# Reshaping a minibinder against a Chryseobacterium NIPSNAP family protein

The site on this NIPSNAP family protein from Chryseobacterium posed a mixed chemical problem. One stretch was rich in lysines, whose charged tips favor water or acidic partners while their hydrocarbon stems favor nonpolar cover. Nearby lay a loop offering hydrogen bonds and a cluster of aromatic and methionine side chains. A 71-residue minibinder met these surfaces with its first and third helices, a loop and a short tail.

Target sequence: MYEISKENKQIFLDRFRDHALRIMKKYSFTIVSIWESEFNEKTEFVYLLEWKDENVMKTAWQGFMTDKEWKDIKMQTAKQYGNFVNEIEDRILKLTDFSPEKRLLK

Starting binder: SKELEALLEFLKSFREKAKNFNKEVPEAFEKLLKKVEKDYENGEEELTPETRKALKEFDNELEKYLDKQPV

Predicted structure:
């Protein structure tokens, strides 16, 4: 979960839509869903990923975070618009055996 | 020079945005701004070696900050 700048929300969303999604696919990310929220004057952006195991997750993230094109896009947009992200919170979730779905994507 | 003028214009526009990062980014930014202003006031046609070093230090600090933001 990301708390992002309200002022630059659409630019952040556009960057994710136009660049991050494509580059994540290069590193075999499985994206379940992507949400935005406005609550108590906080602008939030949330996405849910699905992983086979923790080693696959760590490898994929290492590839994505070190991707030259993605790093260059982040650098350029930060120089043009400033900082987008105020806080980041993430969690590893385990699907319960009573979930209606036994896996998140079909 | 046009290169120095363009860089100075960028730095002046980025000054308020720099405050929204950590402390290292705005510190490196202010160091760079002072050196670019000095080069410009001295009529330099290109960045001096000191200013190129400060520019690299600013880029490095910004990259380090952004590396903490996966997205």
């Amino acid at each position: 979960m990301y708390e992002i700048s309200k002022e630059n929300k659409q630019i952040f969303l556009d960057r994710f839509r136009d660049h991050a999604l494509r580059i994540m696919k290069k590193y075999s990310f499985t994206i379940v869903s992507i949400w935005e929220s406005e609550f108590n004057e906080k602008t939030e952006f949330v996405y849910l990923l699905e992983w086979k195991d923790e080693n696959v997750m760590k490898t994929a993230w290492q590839g994505f975070m070190t991707d030259k094109e993605w790093k260059d896009i982040k650098m350029q947009t930060a120089k043009q618009y400033g900082n987008f992200v105020n806080e980041i919170e993430d969690r590893i979730l385990k699907l319960t055996d009573f979930s209606p779905e036994k896996r998140l994507l079909k | 020079s046009k290169e120095l003028e363009a860089l100075l214009e960028f730095l002046k526009s980025f000054r308020e945005k720099a405050k929204n990062f950590n402390k290292e980014v705005p510190e490196a930014f202010e160091k760079l701004l002072k050196k670019v202003e000095k080069d410009y006031e001295n009529g330099e046609e290109e960045l001096t070696p000191e200013t190129r070093k400060a520019l690299k230090e600013f880029d490095n600090e910004l990259e380090k900050y952004l590396d903490k933001q996966p997205v």

All structures and shifts in binding were computed, and none was confirmed by measurement. Each round made two changes to the incumbent, the best design up to that point.

## Round 1: Leu62Gln and Glu63Lys

In the binder's third helix, Leu62 rested against target Met75 and Lys79, while Glu63 touched Met75 and formed a salt bridge with target Lys71. According to the structural model, Leu62Gln with Glu63Lys greatly decreased binding, and the starting design remained the incumbent.

The variant could not be placed reliably on the target. A polar amide replacing a hydrophobic contact and a positive charge facing a lysine were both plausible liabilities.

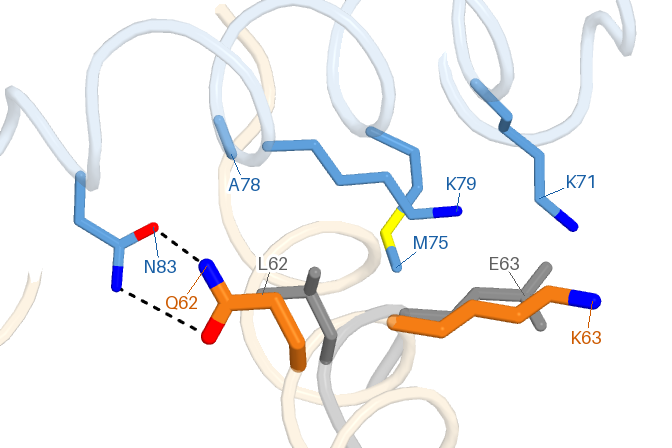
Leu62Gln and Glu63Lys near target Lys71, Met75 and Lys79, with old side chains gray, new ones orange and target residues blue. Only one of the repeated predictions is pictured each time, with dashes for its possible hydrogen bonds; the description keeps to bonds found in a majority of the models.

## Round 2: Asp59Trp and Pro70Thr

Binder Asp59, in the third helix, paired with the charge of target Lys79. In the tail, Pro70 lay against target Trp61 and Met65 and made a backbone hydrogen bond to Trp70. With Asp59Trp and Pro70Thr, the binder was expected to bind far less tightly, and neither change was kept.

No trustworthy arrangement of the complex emerged. Removing the acid, loosening the tail by losing proline's ring, or both could have been responsible.

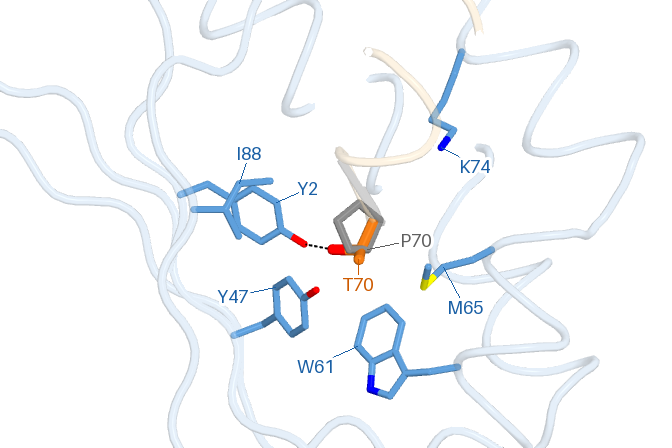
Pro70Thr beside target Trp61, Met65 and Lys74.

## Round 3: Leu62Val and Leu66Val

Binder Leu62 covered target Met75 and Lys79, and Leu66, one helical turn along, covered target Lys74, Met75 and Ala78. In silico, the double valine variant's predicted affinity fell steeply, so both leucines stayed.

Both valines still reached Met75, but Val62 lost Lys79 and Val66 lost Ala78. Valine is shorter than leucine and branches next to the backbone, so poorer coverage and a less stable helix were likely costs.

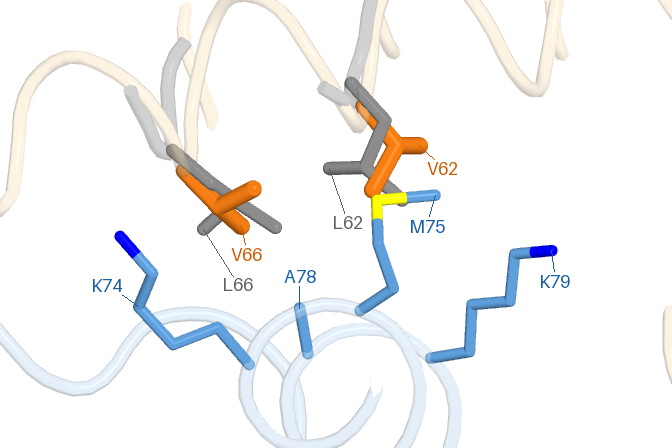
Leu62Val and Leu66Val facing target Lys74, Met75, Ala78 and Lys79.

## Round 4: Asp59Asn and Gln69Ala

Binder Asp59 held its salt bridge to target Lys79, while Gln69 in the tail hydrogen-bonded to target Asn83 and touched Val85 and Ile88. According to the model, Asp59Asn with Gln69Ala left binding about the same, and the incumbent stood.

Asn59 hydrogen-bonded to Lys79, perhaps replacing part of the charge pair's contribution. Ala69 kept Val85 and a backbone bond to target Lys74, but lost Asn83 and Ile88. Elsewhere, binder Asp67 lost its salt bridge to target Lys71, and binder Val71 gained target Phe12. The lost contacts appeared dispensable or compensated.

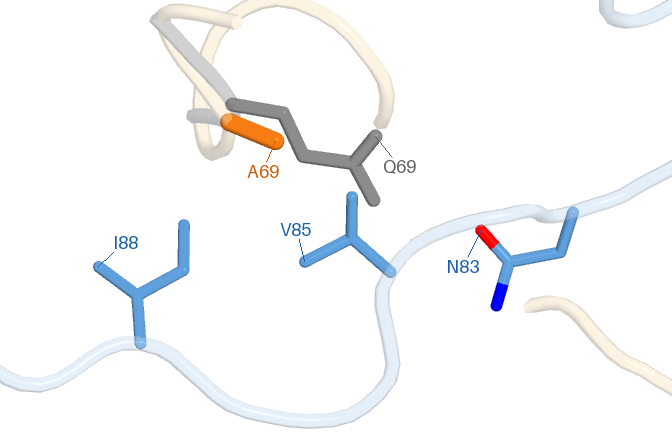
Gln69Ala near target Asn83, Val85 and Ile88.

## Round 5: Tyr65Phe and Val71Ile

Tyr65, in the binder's third helix, touched and hydrogen-bonded to target Asn83. The binder's last residue, Val71, sat among target Tyr2, Phe16 and Tyr47. With Tyr65Phe and Val71Ile, the binder was expected to bind more tightly, and it became the incumbent.

Phe65 stayed against Asn83 without the hydrogen bond, and Ile71 additionally reached target Phe12 and Phe64. Fuller contact with the aromatic cluster may have helped, as may having one less hydroxyl to strip of water, but neither change could be credited alone.

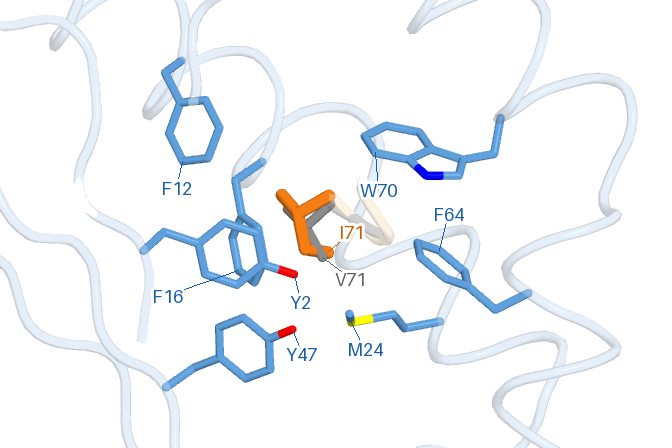
Val71Ile among target Tyr2, Phe12, Phe16, Tyr47 and Phe64.

## Round 6: Phe21Leu and Leu62Phe

Phe21, in the loop after the binder's first helix, lay over target Ala78, Gly82 and Asn83, while binder Leu62 met target Met75 and Lys79. In silico, the Phe21Leu and Leu62Phe variant's computed affinity dropped far below the incumbent's, and it was discarded.

Its position on the target was too uncertain to assign contacts. The target loop may have needed a flat ring against it, or a rigid ring may have fitted poorly at position 62.

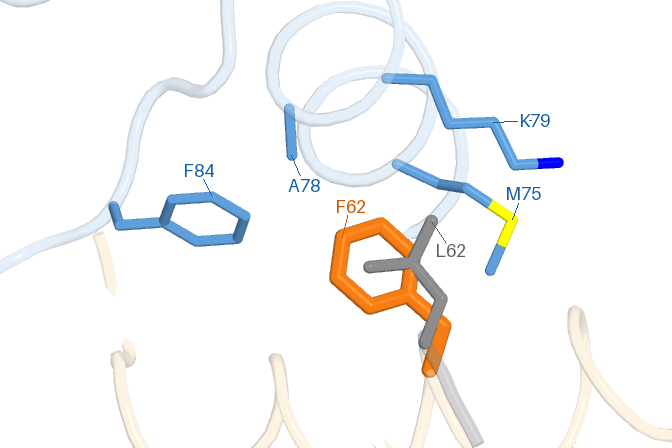
Leu62Phe beside target Met75, Ala78, Lys79 and Phe84.

## Round 7: Lys17Arg and Ile71Gly

Lys17, in the binder's first helix, ran along target Gln80, Tyr81 and Gly82, and binder Ile71 occupied the aromatic cluster. According to the model, Lys17Arg with Ile71Gly sharply decreased binding, so both were dropped.

Arg17 kept Tyr81 and Gly82 and hydrogen-bonded to the Gln80 backbone. Gly71 retained backbone bonds to target Tyr2 and Arg15 but lost all nonpolar contact, making the emptied cluster the likelier cause.

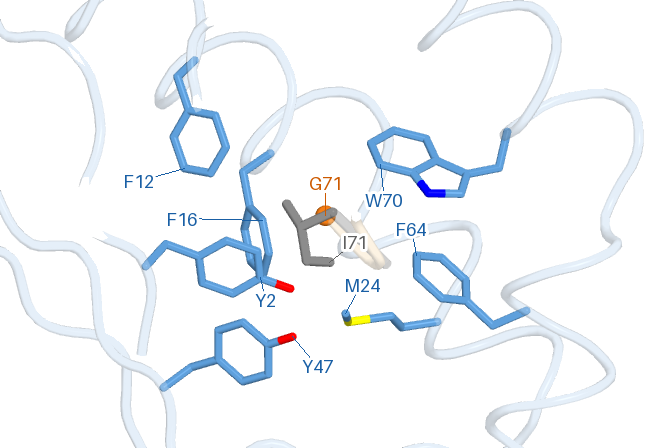
Ile71Gly among target Tyr2, Phe12, Phe16, Tyr47 and Phe64.

## Round 8: Leu33Phe and Leu62Met

Leu33, in the binder's second helix, had no lasting contact with the target, whereas Leu62 touched target Met75 and Lys79. With Leu33Phe and Leu62Met, tighter binding was expected, and both changes entered the incumbent.

Met62 settled against target Met75 and Ala78, while Phe33 still made no consistent contact. Binder Leu66 stopped leaning on target Lys74, and binder Ile71 lost its backbone bond to target Tyr2. Flexible, unbranched methionine may have followed the target helix better, although an indirect contribution from Phe33 remained possible.

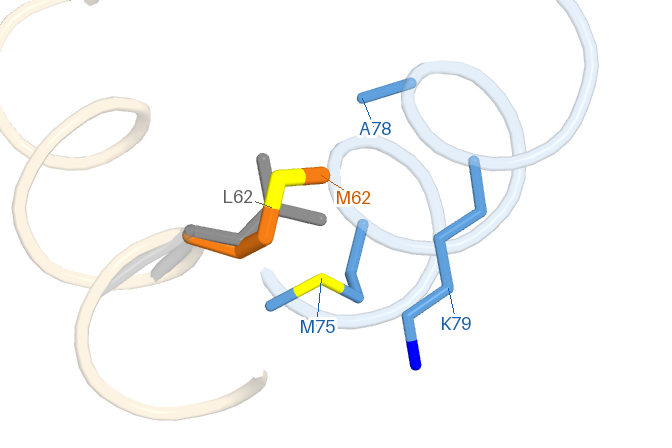
Leu62Met facing target Met75, Ala78 and Lys79.

## Round 9: Phe65Trp and Pro70Gly

Binder Phe65 leaned on target Asn83, and binder Pro70 on target Trp61 and Met65. In silico, predicted affinity declined with Phe65Trp and Pro70Gly, and the incumbent held.

Trp65 exchanged its packing for a hydrogen bond to Asn83. Gly70 made backbone bonds to target Tyr2 and Trp70 but left Trp61 and Met65 uncovered. Although neighboring binder residues gained contacts, these apparently did not repay the lost ring packing or a floppier tail.

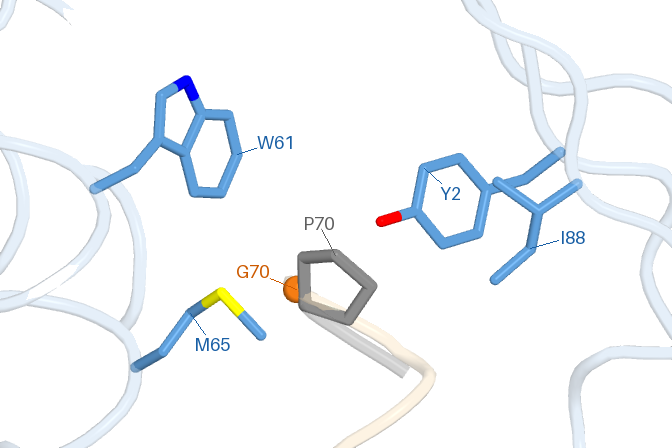
Pro70Gly near target Tyr2, Trp61, Met65 and Ile88.

## Round 10: Glu30Leu and Ile71Val

Glu30, in the binder's second helix, made no persistent target contact, while Ile71 sat in the aromatic cluster. According to the model, Glu30Leu with Ile71Val left binding essentially unaffected, and neither was adopted.

Leu30 likewise found no regular partner. Val71 lost target Phe12 and Phe64 but regained the backbone bond to target Tyr2. Valine therefore seemed adequate here, which cautioned against attributing round 5 to isoleucine alone.

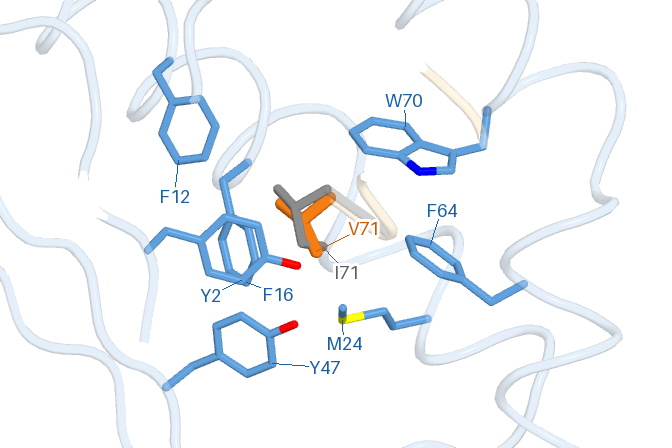
Ile71Val among target Tyr2, Phe12, Phe16, Tyr47 and Phe64.

## Round 11: Phe21Leu and Asp59Asn

Binder Phe21 covered target Gly82 and Asn83, and binder Asp59 paired with target Lys79. With Phe21Leu and Asp59Asn, the binder was expected to bind much less tightly, and the incumbent remained.

Leu21 touched the same residues and Asn59 hydrogen-bonded to Lys79, but their surroundings shifted. Binder Lys17, Asn20 and Met62 lost contacts with target Gly82, Asn83 and Ala78, respectively, while binder Lys23 found new hydrogen bonds along the target loop. Because Asp59Asn had been tolerated in round 4, suspicion fell on Phe21Leu, which round 6 had also included.

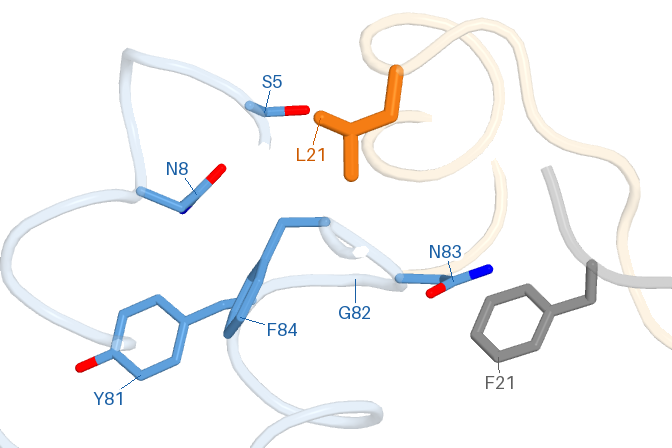
Phe21Leu near target Tyr81, Gly82, Asn83 and Phe84, with the old binder overlaid on the new pose.

## Round 12: Asp59Phe and Asp67Glu

Asp59 and Asp67, in the binder's third helix, formed salt bridges with target Lys79 and Lys71, respectively. In silico, the Asp59Phe and Asp67Glu variant's modelled affinity declined steeply, and it was set aside.

Glu67 preserved its salt bridge and lay against Lys71, while binder Glu63 lost its packing there. Phe59 touched Lys79 but offered nothing to its charge, which was probably the larger cost.

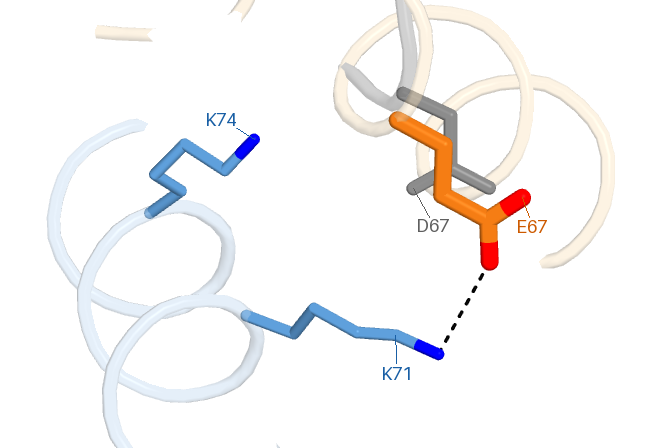
Asp67Glu beside target Lys71 and Lys74.

## Round 13: Met62Ile and Ile71Val

Binder Met62 contacted target Met75 and Ala78, and binder Ile71 the aromatic cluster. According to the model, Met62Ile with Ile71Val decreased binding, leaving the incumbent in place.

Ile62 traded Ala78 for target Lys79, binder Leu66 traded Met75 for target Lys74, and Val71 again lost target Phe12 and Phe64. Since Ile71Val had seemed harmless in round 10, the likelier problem was stiff, branched isoleucine at position 62.

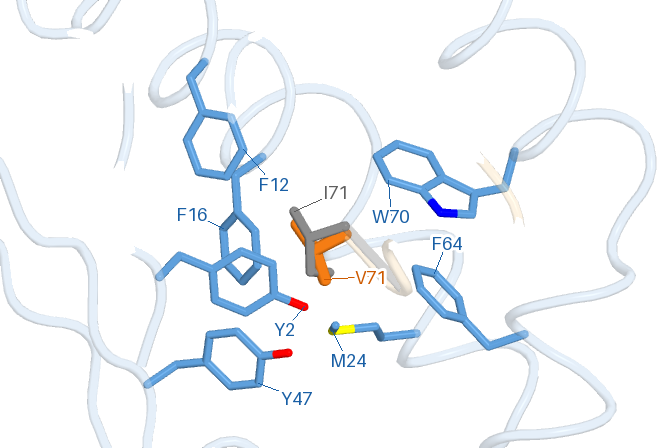
Ile71Val with target Tyr2, Phe12, Phe16, Tyr47 and Phe64 around it.

## Round 14: Phe10Trp and Asn20Gly

In the binder's first helix, Phe10 rested on target Lys79, and Asn20 bonded through its backbone to target Asn83. With Phe10Trp and Asn20Gly, the binder was expected to bind more tightly, and it became the incumbent.

Trp10 kept the packing and added a hydrogen bond to the Lys79 backbone, while Gly20 preserved the bond to Asn83. Tryptophan's ring NH, a donor that phenylalanine lacks, offered a plausible explanation, though the changes were never separated.

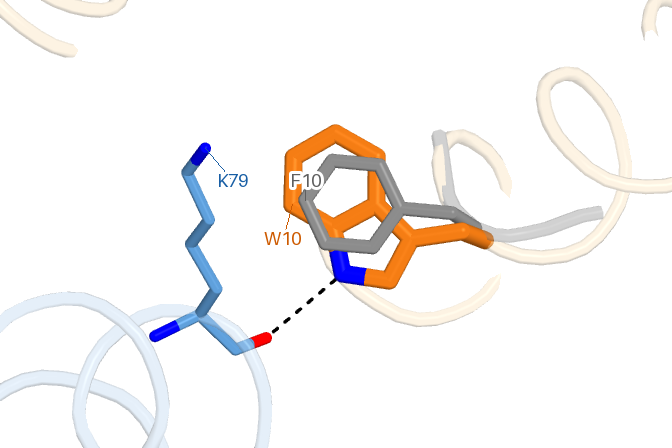
Phe10Trp beside target Lys79.

## Round 15: Phe14Lys and Asp59Val

Both binder residues engaged target Lys79, Phe14 by packing from the first helix and Asp59 by charge. In silico, the Phe14Lys and Asp59Val variant's predicted affinity fell far below the incumbent's, and neither change survived.

Lys14 turned to target Gln80 and bonded to its backbone, Val59 only grazed target Met75, and binder Trp10 lost its hydrogen bond. Depriving Lys79 of an aromatic neighbor and its countercharge, while adding a positive charge nearby, probably explained the loss.

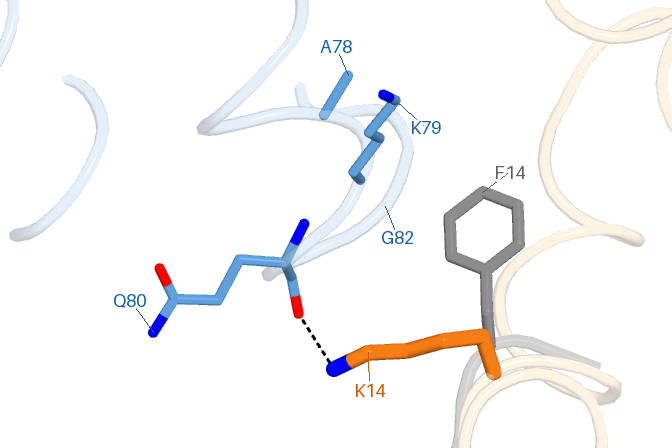
Phe14Lys near target Ala78, Lys79, Gln80 and Gly82.

## Round 16: Asp59Tyr and Ile71Trp

Binder Asp59 still paired with target Lys79, and binder Ile71 touched target Tyr2, Phe12, Phe16, Tyr47 and Phe64. According to the model, Asp59Tyr with Ile71Trp decreased binding, and the incumbent stayed.

Tyr59 touched and hydrogen-bonded to Lys79. Trp71 bonded to Tyr47 and spread to target residues including Met24, Trp61 and Trp70, but left Tyr2, while binder Gln69 lost target Asn83 and Val85. The missing salt bridge or a crowded tail may have outweighed the broader contact.

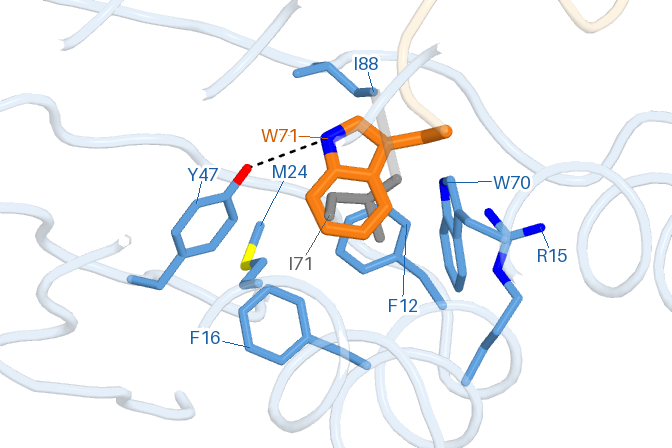
Ile71Trp among target Phe12, Phe16, Met24, Tyr47 and Trp70.

## What this target wants from a binder

The best design came from round 14 and carried Phe10Trp, Asn20Gly, Leu33Phe, Leu62Met, Tyr65Phe and Val71Ile. Its predicted binding was far better than the starting binder's, and its interface was modelled with confidence.

Final binder: SKELEALLEWLKSFREKAKGFNKEVPEAFEKLFKKVEKDYENGEEELTPETRKALKEFDNEMEKFLDKQPI

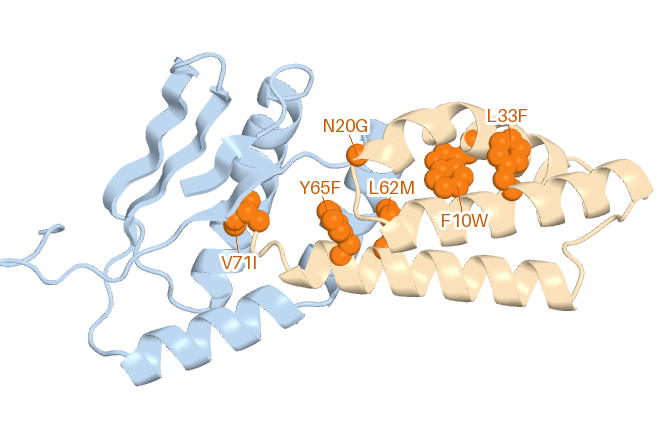
The whole final complex, with the target pale blue, the binder pale orange and side chains that differ from the start as orange spheres.

Because changes came in pairs, preferences at single positions remained inferences. The predictions favored surrounding target Lys79 with aromatic rings at binder positions 10 and 14 and aspartate at 59, where asparagine also appeared tolerable. They favored methionine at binder position 62 and leucine at 66 over target Met75 and Ala78, with acids retained at 63 and 67 opposite target Lys71.

Against the target loop, the favored binder had phenylalanines at 21 and 65. Its tail placed Pro70 on target Trp61 and Met65 and ended in a medium-sized hydrophobic residue, with isoleucine and valine both appearing to suit the aromatic cluster.

The changes to avoid, judging by predicted binding, were aromatic or nonpolar residues at binder position 59, glutamine, valine, isoleucine or phenylalanine at 62, and leucine at 21. Lysine at 14 or 63, valine at 66, tryptophan at 65, loss of Pro70, and glycine or tryptophan at 71 likewise appeared only in designs predicted to bind more weakly.